# Tuning a minibinder against a folate pathway kinase

The target is 2-amino-4-hydroxy-6-hydroxymethyldihydropteridine diphosphokinase from a candidate division TA06 bacterium.

Target sequence: MDEEVAYLGLGTNIGDRLNNLIDAKSRLKSIPGIRLQKTSSVYETEPAGMSVANSFLNAAFSVMTSLSPHQLLYSLQGLESDMGRQKGMKMEPRIMDVDLLMYGSFRIQEEDLIVPHPRMHQRRFVLVPLCEIAPEAVHPVLARKVRDILLELGDEDGVRFYSEFPLKDIGER

Starting binder, 80 residues: DEEEEDEDDLEDEDELREYLKENLEQVIELYRDIVVVKKNGKYSDKQIKVLIDIFINLIRRFMHLKPLLMALEEKEEEEQ

Here is the predicted structure of the unmutated complex.
Amino acid sequence: MDEEVAYLGLGTNIGDRLNNLIDAKSRLKSIPGIRLQKTSSVYETEPAGMSVANSFLNAAFSVMTSLSPHQLLYSLQGLESDMGRQKGMKMEPRIMDVDLLMYGSFRIQEEDLIVPHPRMHQRRFVLVPLCEIAPEAVHPVLARKVRDILLELGDEDGVRFYSEFPLKDIGER
Amino acid sequence: DEEEEDEDDLEDEDELREYLKENLEQVIELYRDIVVVKKNGKYSDKQIKVLIDIFINLIRRFMHLKPLLMALEEKEEEEQ
Repeated sequence: MDEEVAYLGLGTNIGDRLNNLIDAKSRLKSIPGIRLQKTSSVYETEPAGMSVANSFLNAAFSVMTSLSPHQLLYSLQGLESDMGRQKGMKMEPRIMDVDLLMYGSFRIQEEDLIVPHPRMHQRRFVLVPLCEIAPEAVHPVLARKVRDILLELGDEDGVRFYSEFPLKDIGER
Repeated sequence: DEEEEDEDDLEDEDELREYLKENLEQVIELYRDIVVVKKNGKYSDKQIKVLIDIFINLIRRFMHLKPLLMALEEKEEEEQ
């Protein structure tokens, strides 16, 4: 099977948020059949009802992959599960969310897999980092470039630049 | 004396060098998009600001990371 480009959205609002992104990147690079291509800057996003909840850090990746959409999703779910919850605490939400945003020009609408992601076109915290790495990528359902989808989305949510994506995974050394 | 340190420094340098190359490509691509979008007149300056902000962030990223690459290259030269 030839390689296909896939786009991923990452988000974390628990613990050492920046280190969580670094850890997720390292784990992603270790998955056979995935080759990391581009990494966005890290953006900070206020959650709805902002004043008491931790803000998210969000990023986007592009990968080249020989995995099918289902195999890729399974691997991403495994990555989320392996990162788990904060130790010693039960009932905590996941440390890392990794969404499959687009897989080439595929259109898939199944109970356990929807590609393109059904809400990506409404989310500035997805579109801003994605536009940084792939402004010309075409959403296969809307038939519009990521750049144009972002430009036509309404007034800003609280999405702001946080930092460049750290290059070195401190936990791996 | 650890031989692994030299290999780690080289891998970090190569990774940073590739990341900066990617950054420059992104800057160029986004600049071209901003020019095209402004020329076609479909969007207001307020709407286009999000692209300009991303462009500025990419430039800021380059400015923060270039000294790190230079420091790694200098460290490599000092080691025999």

The binder began with two helices lying across a mixed surface. The target offered hydrophobic side chains at Val128, Pro135, Leu150, Leu151, Phe161 and Leu167, interspersed with the charges of Glu132, Glu136, Arg147, Glu152 and Glu164. Every structure here, and every gain, loss or neutral effect, was computed rather than measured.

Each round mutated the best design so far and was judged against it. All mutations are in the binder.

## Round 1: p.Asp12Glu/p.Glu15Met/p.Val37Tyr/p.Leu65Asn

What this variant did to predicted binding was reduce it sharply, leaving no reliable pose. In the first helix, binder Val37 had rested against target Arg147 and Leu151, where tyrosine may be too bulky. Binder Glu15 also gave up the charge that had paired with target Lys29, while positions 12 and 65 had only grazed the target. The starting design stayed.

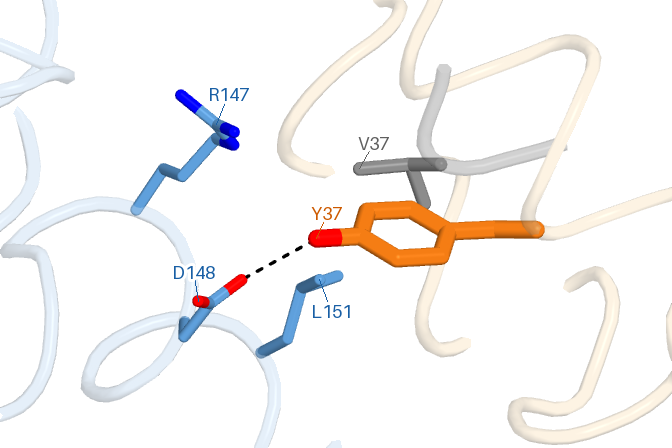
The p.Val37Tyr site beside target Arg147, Asp148 and Leu151, with the old side chain gray, the new one orange and the target's residues blue. Only one of the repeated predictions is pictured each time, with dashes for its possible hydrogen bonds; some don't hold up in repeat predictions, and the text doesn't count them.

## Round 2: p.Tyr19Met/p.Asp33Ser

This pair was worth a look, because it improved predicted binding. Binder Asp33 had formed a salt bridge with target Arg147 but sat near the like charge of target Glu136. Serine hydrogen-bonded to both and touched target Pro135, plausibly relieving the repulsion while keeping a polar link. Binder Met19 lay against target Leu167, as the tyrosine had.

Neither mutation was tested alone, so the credit is shared. Both were carried forward.

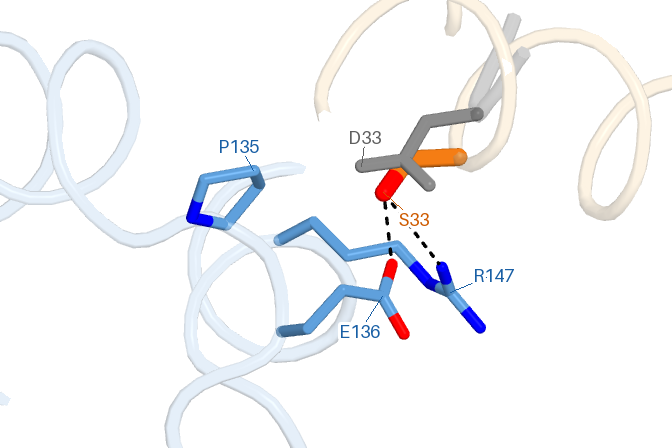
The p.Asp33Ser site with target Pro135, Glu136 and Arg147.

## Round 3: p.Gln26Arg/p.Leu30Gln

The flag on this pair was a possible no-op, with predicted affinity about level. Binder Arg26 traded glutamine's packing on target Ile133 for a salt bridge to Glu132 and a hydrogen bond to the Thr39 backbone. Binder Gln30 traded leucine's packing on target Pro135 for hydrogen bonds to the Cys131 and Glu132 backbone.

The new polar bonds may simply have offset the lost hydrophobic contact. Neither mutation was retained.

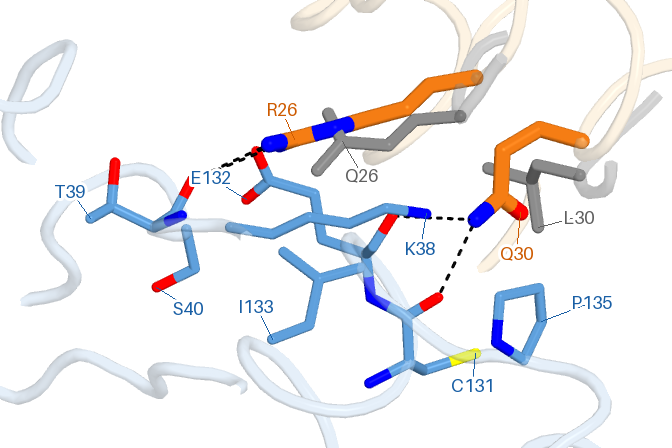
The p.Gln26Arg/p.Leu30Gln sites near target Thr39, Cys131, Glu132, Ile133 and Pro135.

## Round 4: p.Asp9Glu/p.Ile54Tyr

Once these mutations were introduced, the predicted interaction weakened greatly, and the binder could not be placed with confidence. Binder Ile54, in the second helix, had nestled against target Val128 and Glu132, where an aromatic ring may not fit. Lengthening binder Asp9, which had paired with target Arg173, kept the charge and seems the milder change. Both were dropped.

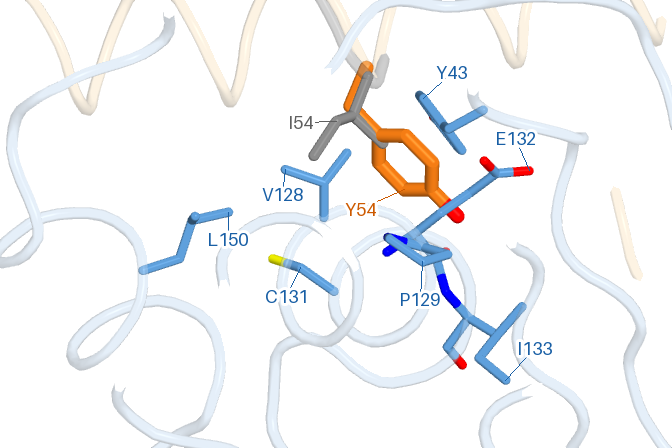
The p.Ile54Tyr site, laid onto the earlier design's pose, near target Val128, Cys131 and Glu132.

## Round 5: p.Glu15Phe/p.Ser33Tyr/p.Ile54Tyr/p.Arg60Asn

This variant cut predicted binding severely and yielded no dependable complex. Tyrosine at binder position 54 was again a suspect, but another tyrosine replaced the small Ser33 that had linked target Glu136 and Arg147. Crowding at either spot could explain the result, since binder Glu15 and Arg60 had been peripheral. The round 2 design stood.

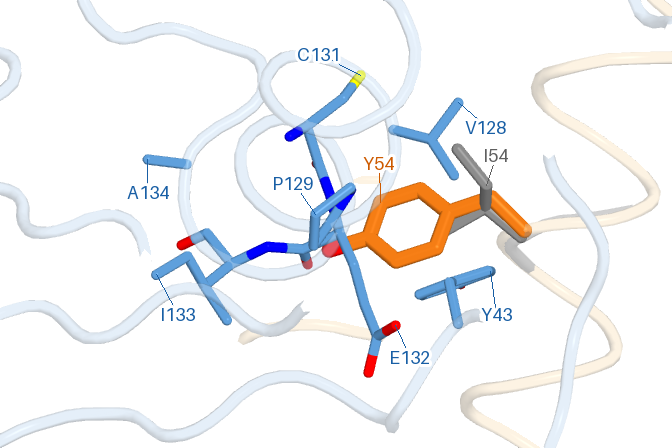
The p.Ile54Tyr site, overlaid on the earlier pose, with target Tyr43, Val128 and Glu132.

## Round 6: p.Gln26Arg/p.Gln47Lys/p.Asn57Ile/p.Leu72Arg

These mutations merited attention, because they improved predicted binding. Binder Arg26 again reached target Glu132 and the Thr39 backbone, this time preserving the packing on Ile133, with binder Leu30 still in place. Binder Lys47 kept glutamine's hydrogen bond to the target Leu151 backbone and added one to that of Leu153. Lysine's positive tip suits the carbonyl oxygens exposed where a helix ends.

Binder Ile57 lay against target Tyr43 and Phe161, whereas asparagine had reached only Phe161, and a hydrophobic side chain is a natural partner for those rings. Binder Arg72 merely brushed target Ile170. Elsewhere, binder Glu22 replaced Glu29 as the partner of target Lys38, and binder His64 gained a hydrogen bond to target Glu164.

No single mutation can claim the gain. All four entered the best design so far.

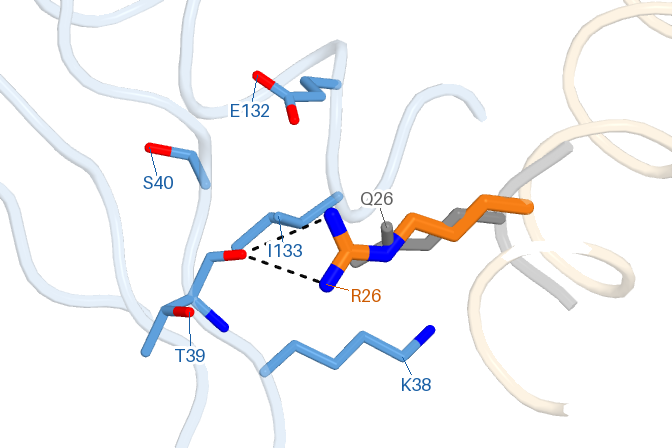
The p.Gln26Arg site with target Lys38, Thr39, Glu132 and Ile133.

## Round 7: p.Leu51Met/p.Ile57Glu/p.Arg60Glu/p.Arg61Lys

The flag here was a large predicted affinity loss, with no credible pose. Binder Glu57 put a charge where isoleucine had met target Tyr43 and Phe161, and binder Glu60 added an acid near target Glu164. Either could be costly. The changes at binder Leu51, against target Leu151, and binder Arg61, against target Glu164, were more conservative. None was kept.

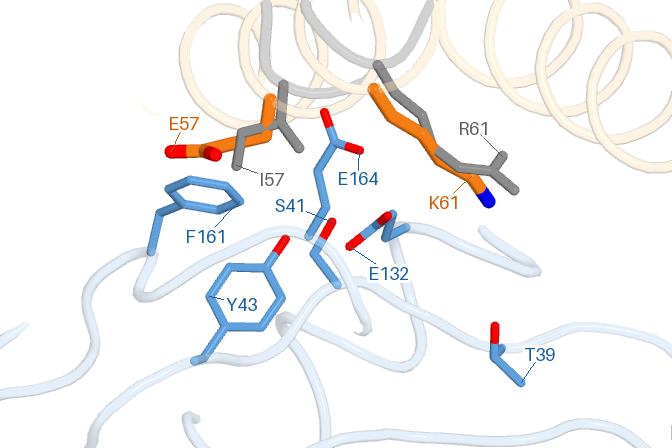
The p.Ile57Glu/p.Arg61Lys sites, laid onto the earlier pose, near target Tyr43, Glu132, Phe161 and Glu164.

## Round 8: p.Met19Lys/p.Arg61Phe

With this pair in place, the modelled interaction became far weaker and its geometry uncertain. Binder Met19 had covered target Leu167 and Ile170, a greasy patch that probably disfavors lysine's charge. Phenylalanine posed the opposite mismatch, replacing binder Arg61 with a nonpolar ring beside target Glu164. Both were discarded.

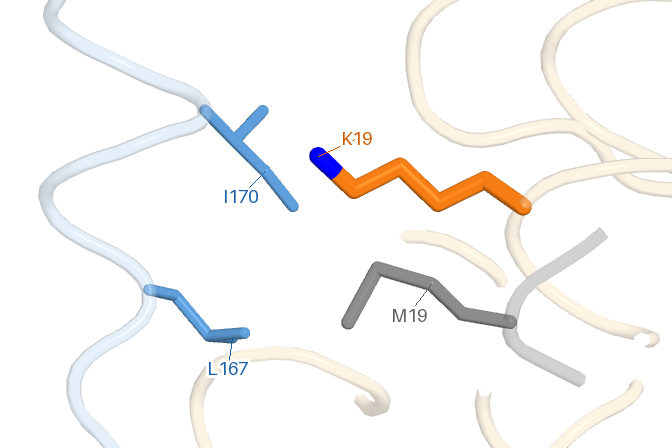
The p.Met19Lys site, overlaid on the earlier pose, with target Leu167 and Ile170.

## Round 9: p.Glu22Leu/p.Lys42Leu/p.Ile54Arg/p.Leu58Glu

What these mutations did to predicted binding was lower it drastically, and no convincing pose emerged. The leucines removed charges that had formed salt bridges, from binder Glu22 to target Lys38 and from binder Lys42 to target Glu152. Binder Leu58 became an acid next to target Glu132. Arginine at binder position 54, like tyrosine, may have been too large for the space by target Cys131. The set was rejected.

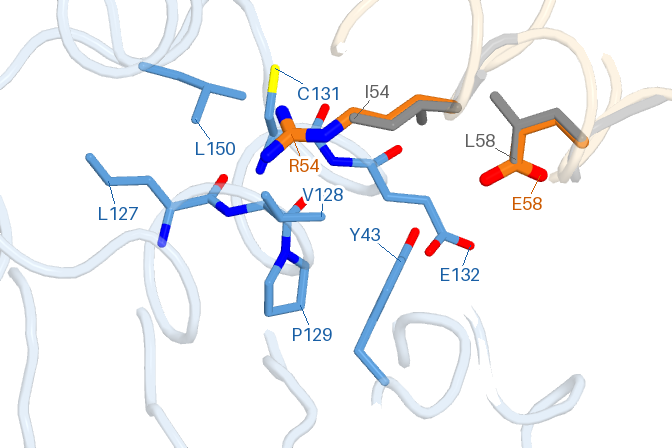
The p.Ile54Arg/p.Leu58Glu sites, laid onto the earlier pose, near target Val128, Cys131 and Glu132.

## Round 10: p.Met19Lys/p.Val50Ile

This pair deserved a look, because it impaired predicted binding. Binder Ile50 kept valine's contact with target Leu150 and extended to Val128. Binder Lys19, however, touched only target Ile170, losing methionine's contact with Leu167. Binder Asp12 also slipped off target Ile170, and binder His64 lost its hydrogen bond to target Glu164.

Poorer coverage of the hydrophobic patch may have outweighed any benefit from isoleucine. Neither mutation went forward.

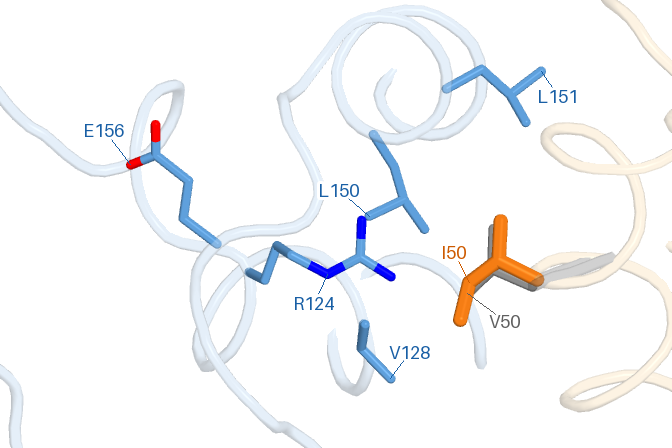
The p.Val50Ile site with target Arg124, Val128, Leu150 and Leu151.

## Round 11: p.Glu29Ile/p.Leu30Asn/p.Tyr43Trp/p.Asp53Ser

This set was flagged for a steep drop in predicted affinity, and its placement was unresolved. Binder Glu29 and Leu30 had both leaned on target Pro135, so that contact was altered from two sides. In the binder's loop, Tyr43 had packed on target Leu151 and hydrogen-bonded to Glu152, an arrangement tryptophan may not reproduce. Binder Asp53 had no lasting target contact. Nothing was adopted.

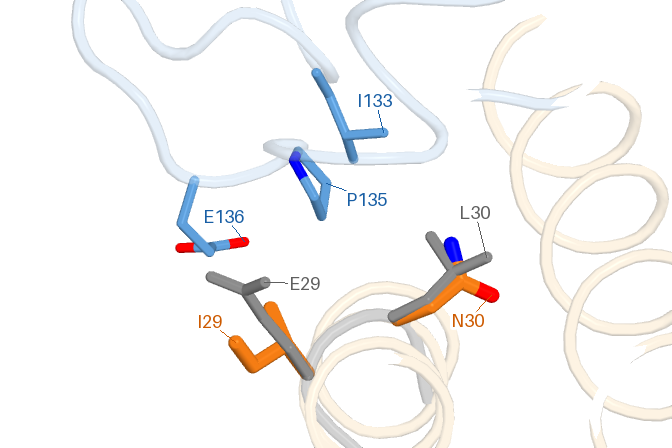
The p.Glu29Ile/p.Leu30Asn sites, overlaid on the earlier pose, with target Ile133, Pro135 and Glu136.

## Round 12: p.Met19Lys/p.Leu30Gln

Once these two were combined, the predicted interaction weakened dramatically, with no trustworthy pose. Glutamine at binder position 30 had been tolerated in round 3, though in a different background. Losing leucine's packing on target Pro135 may matter more when lysine also disturbs the patch at target Leu167. Binder Met19 and Leu30 stayed.

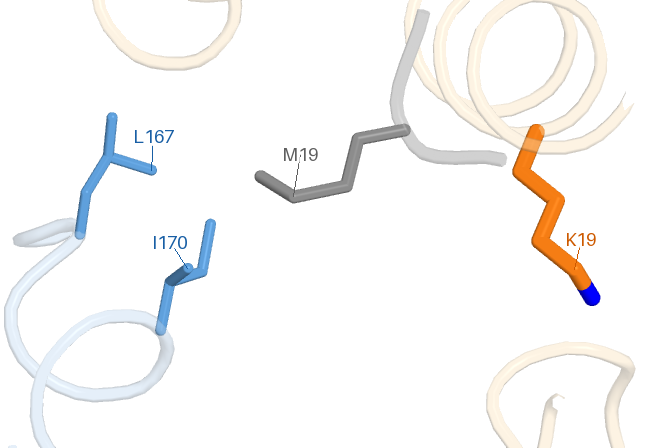
The p.Met19Lys site, laid onto the earlier pose, beside target Leu167 and Ile170.

## Round 13: p.Glu15His/p.Glu29Asp/p.Ser33His/p.His64Arg

This variant reduced predicted binding greatly and shifted the pose. Binder His33 gave up serine's hydrogen bonds to target Glu136 and Arg147, instead lying against Arg147 and bonding to Asp148. Binder Asp29 lost glutamate's packing and sat near the like charge of target Glu136. Binder His15 made no steady contact.

Binder Arg64 gained a salt bridge to target Glu164, but those from binder Glu22 to target Lys38 and binder Arg26 to target Glu132 broke. The bulkier residue at position 33 may have helped displace the first helix. The variant was set aside.

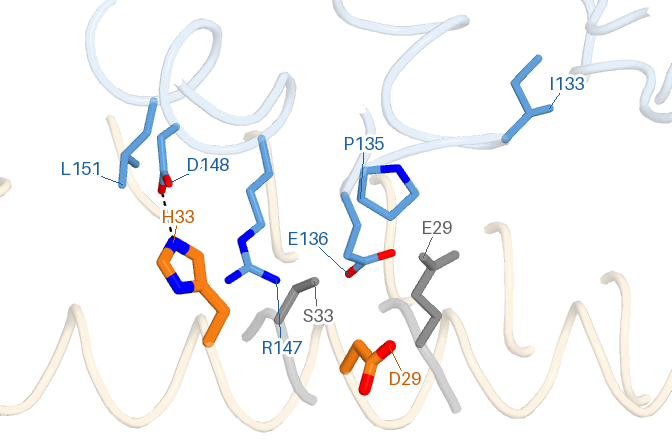
The p.Glu29Asp/p.Ser33His sites with target Pro135, Glu136, Arg147 and Asp148.

## Round 14: p.Arg61His/p.His64Lys

This pair was notable for impairing predicted binding. Binder His61 still lay against target Glu164, and binder Lys64 exchanged histidine's hydrogen bond to that residue for a salt bridge. Farther off, target Arg144 gained a hydrogen bond from binder Tyr43 but came near the like charge of binder Lys42. These contacts do not clearly explain the loss. Neither mutation was kept.

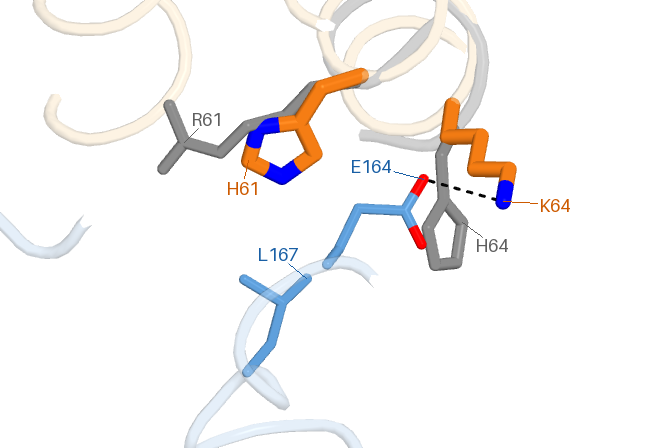
The p.Arg61His/p.His64Lys sites with target Glu164 and Leu167.

## Round 15: p.Glu22Lys/p.Glu29Arg/p.Val37Ala/p.Lys47Glu

The flag on this set was a major predicted affinity loss, without a well-defined complex. Binder Lys22 would face target Lys38 with a like charge, and binder Glu47 could not donate lysine's hydrogen bonds to the target backbone. Alanine at binder position 37 would cover less of target Leu151. Binder Arg29 might have suited target Glu136, but any benefit was hidden. All were dropped.

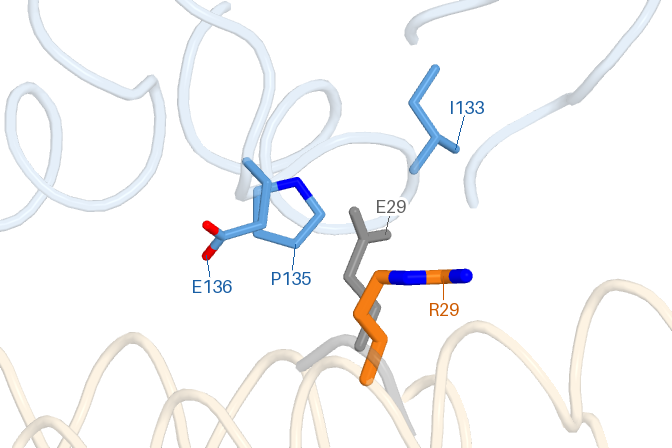
The p.Glu29Arg site, overlaid on the earlier pose, near target Ile133, Pro135 and Glu136.

## Round 16: p.Arg61Gln/p.Leu65Met

Once this pair was introduced, the predicted interaction weakened severely, and no pose could be trusted. Binder Arg61 had rested against target Glu164, and binder Leu65 against target Leu167. Glutamine removed a positive charge from an acidic neighborhood, while methionine changed the hydrophobic fit. The earlier contacts do little to explain so large a loss. Both were rejected.

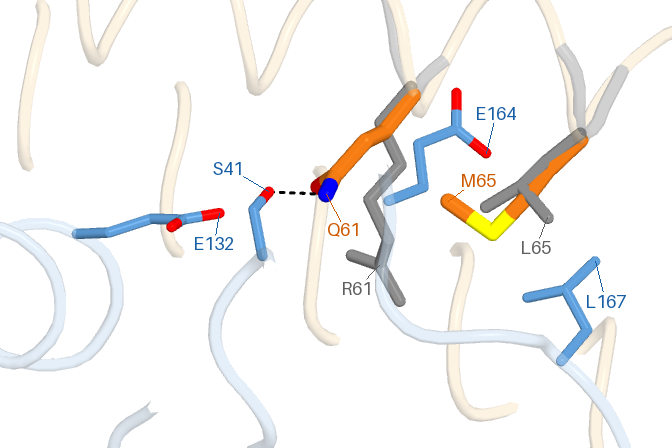
The p.Arg61Gln/p.Leu65Met sites, laid onto the earlier pose, with target Glu132, Glu164 and Leu167.

## The final design

The best design overall came from round 6 and carried p.Tyr19Met/p.Gln26Arg/p.Asp33Ser/p.Gln47Lys/p.Asn57Ile/p.Leu72Arg. It was predicted to bind far better than the start, with a confidently modelled interface.

Final sequence: DEEEEDEDDLEDEDELREMLKENLERVIELYRSIVVVKKNGKYSDKKIKVLIDIFIILIRRFMHLKPLLMAREEKEEEEQ

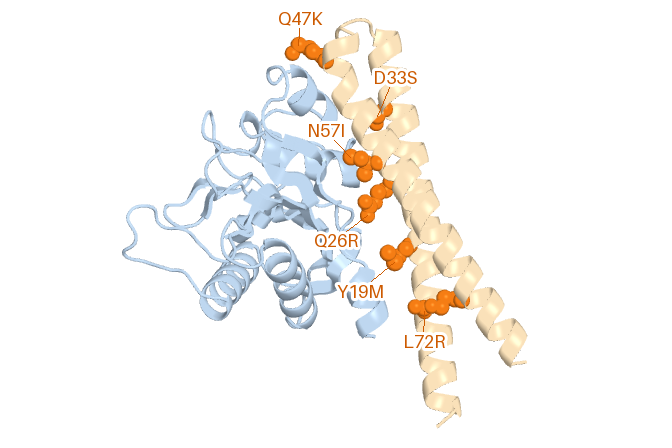
The whole final complex, with the target pale blue, the binder pale orange and side chains that differ from the start as orange spheres.

## What this target wants

Mutations always came in groups, so these preferences are inferences. The predictions favor hydrophobic side chains of moderate size: binder Met19 and Leu65 on target Leu167, Leu30 on target Pro135, Val37 and Leu51 on target Leu151, Ile54 by target Cys131, and Ile57 against target Tyr43 and Phe161.

Around these, they favor a small hydrogen-bonding residue at binder position 33, between target Glu136 and Arg147, and a donor such as Lys47 facing the target backbone at Leu151 and Leu153. Complementary charges complete the interface: binder Glu22 with target Lys38, Arg26 with target Glu132, Lys42 with target Glu152, and Lys46 with target Asp155. Binder Arg61 is best kept beside target Glu164, since every variant replacing it fared worse.

The predictions argue against bulky side chains at binder positions 33, 37 and 54, lysine at 19, an acid at 57 or 58, and charge reversals at 22 or 47. They also caution against judging a design by one new salt bridge, since both variants that added one at position 64 were predicted to bind less well.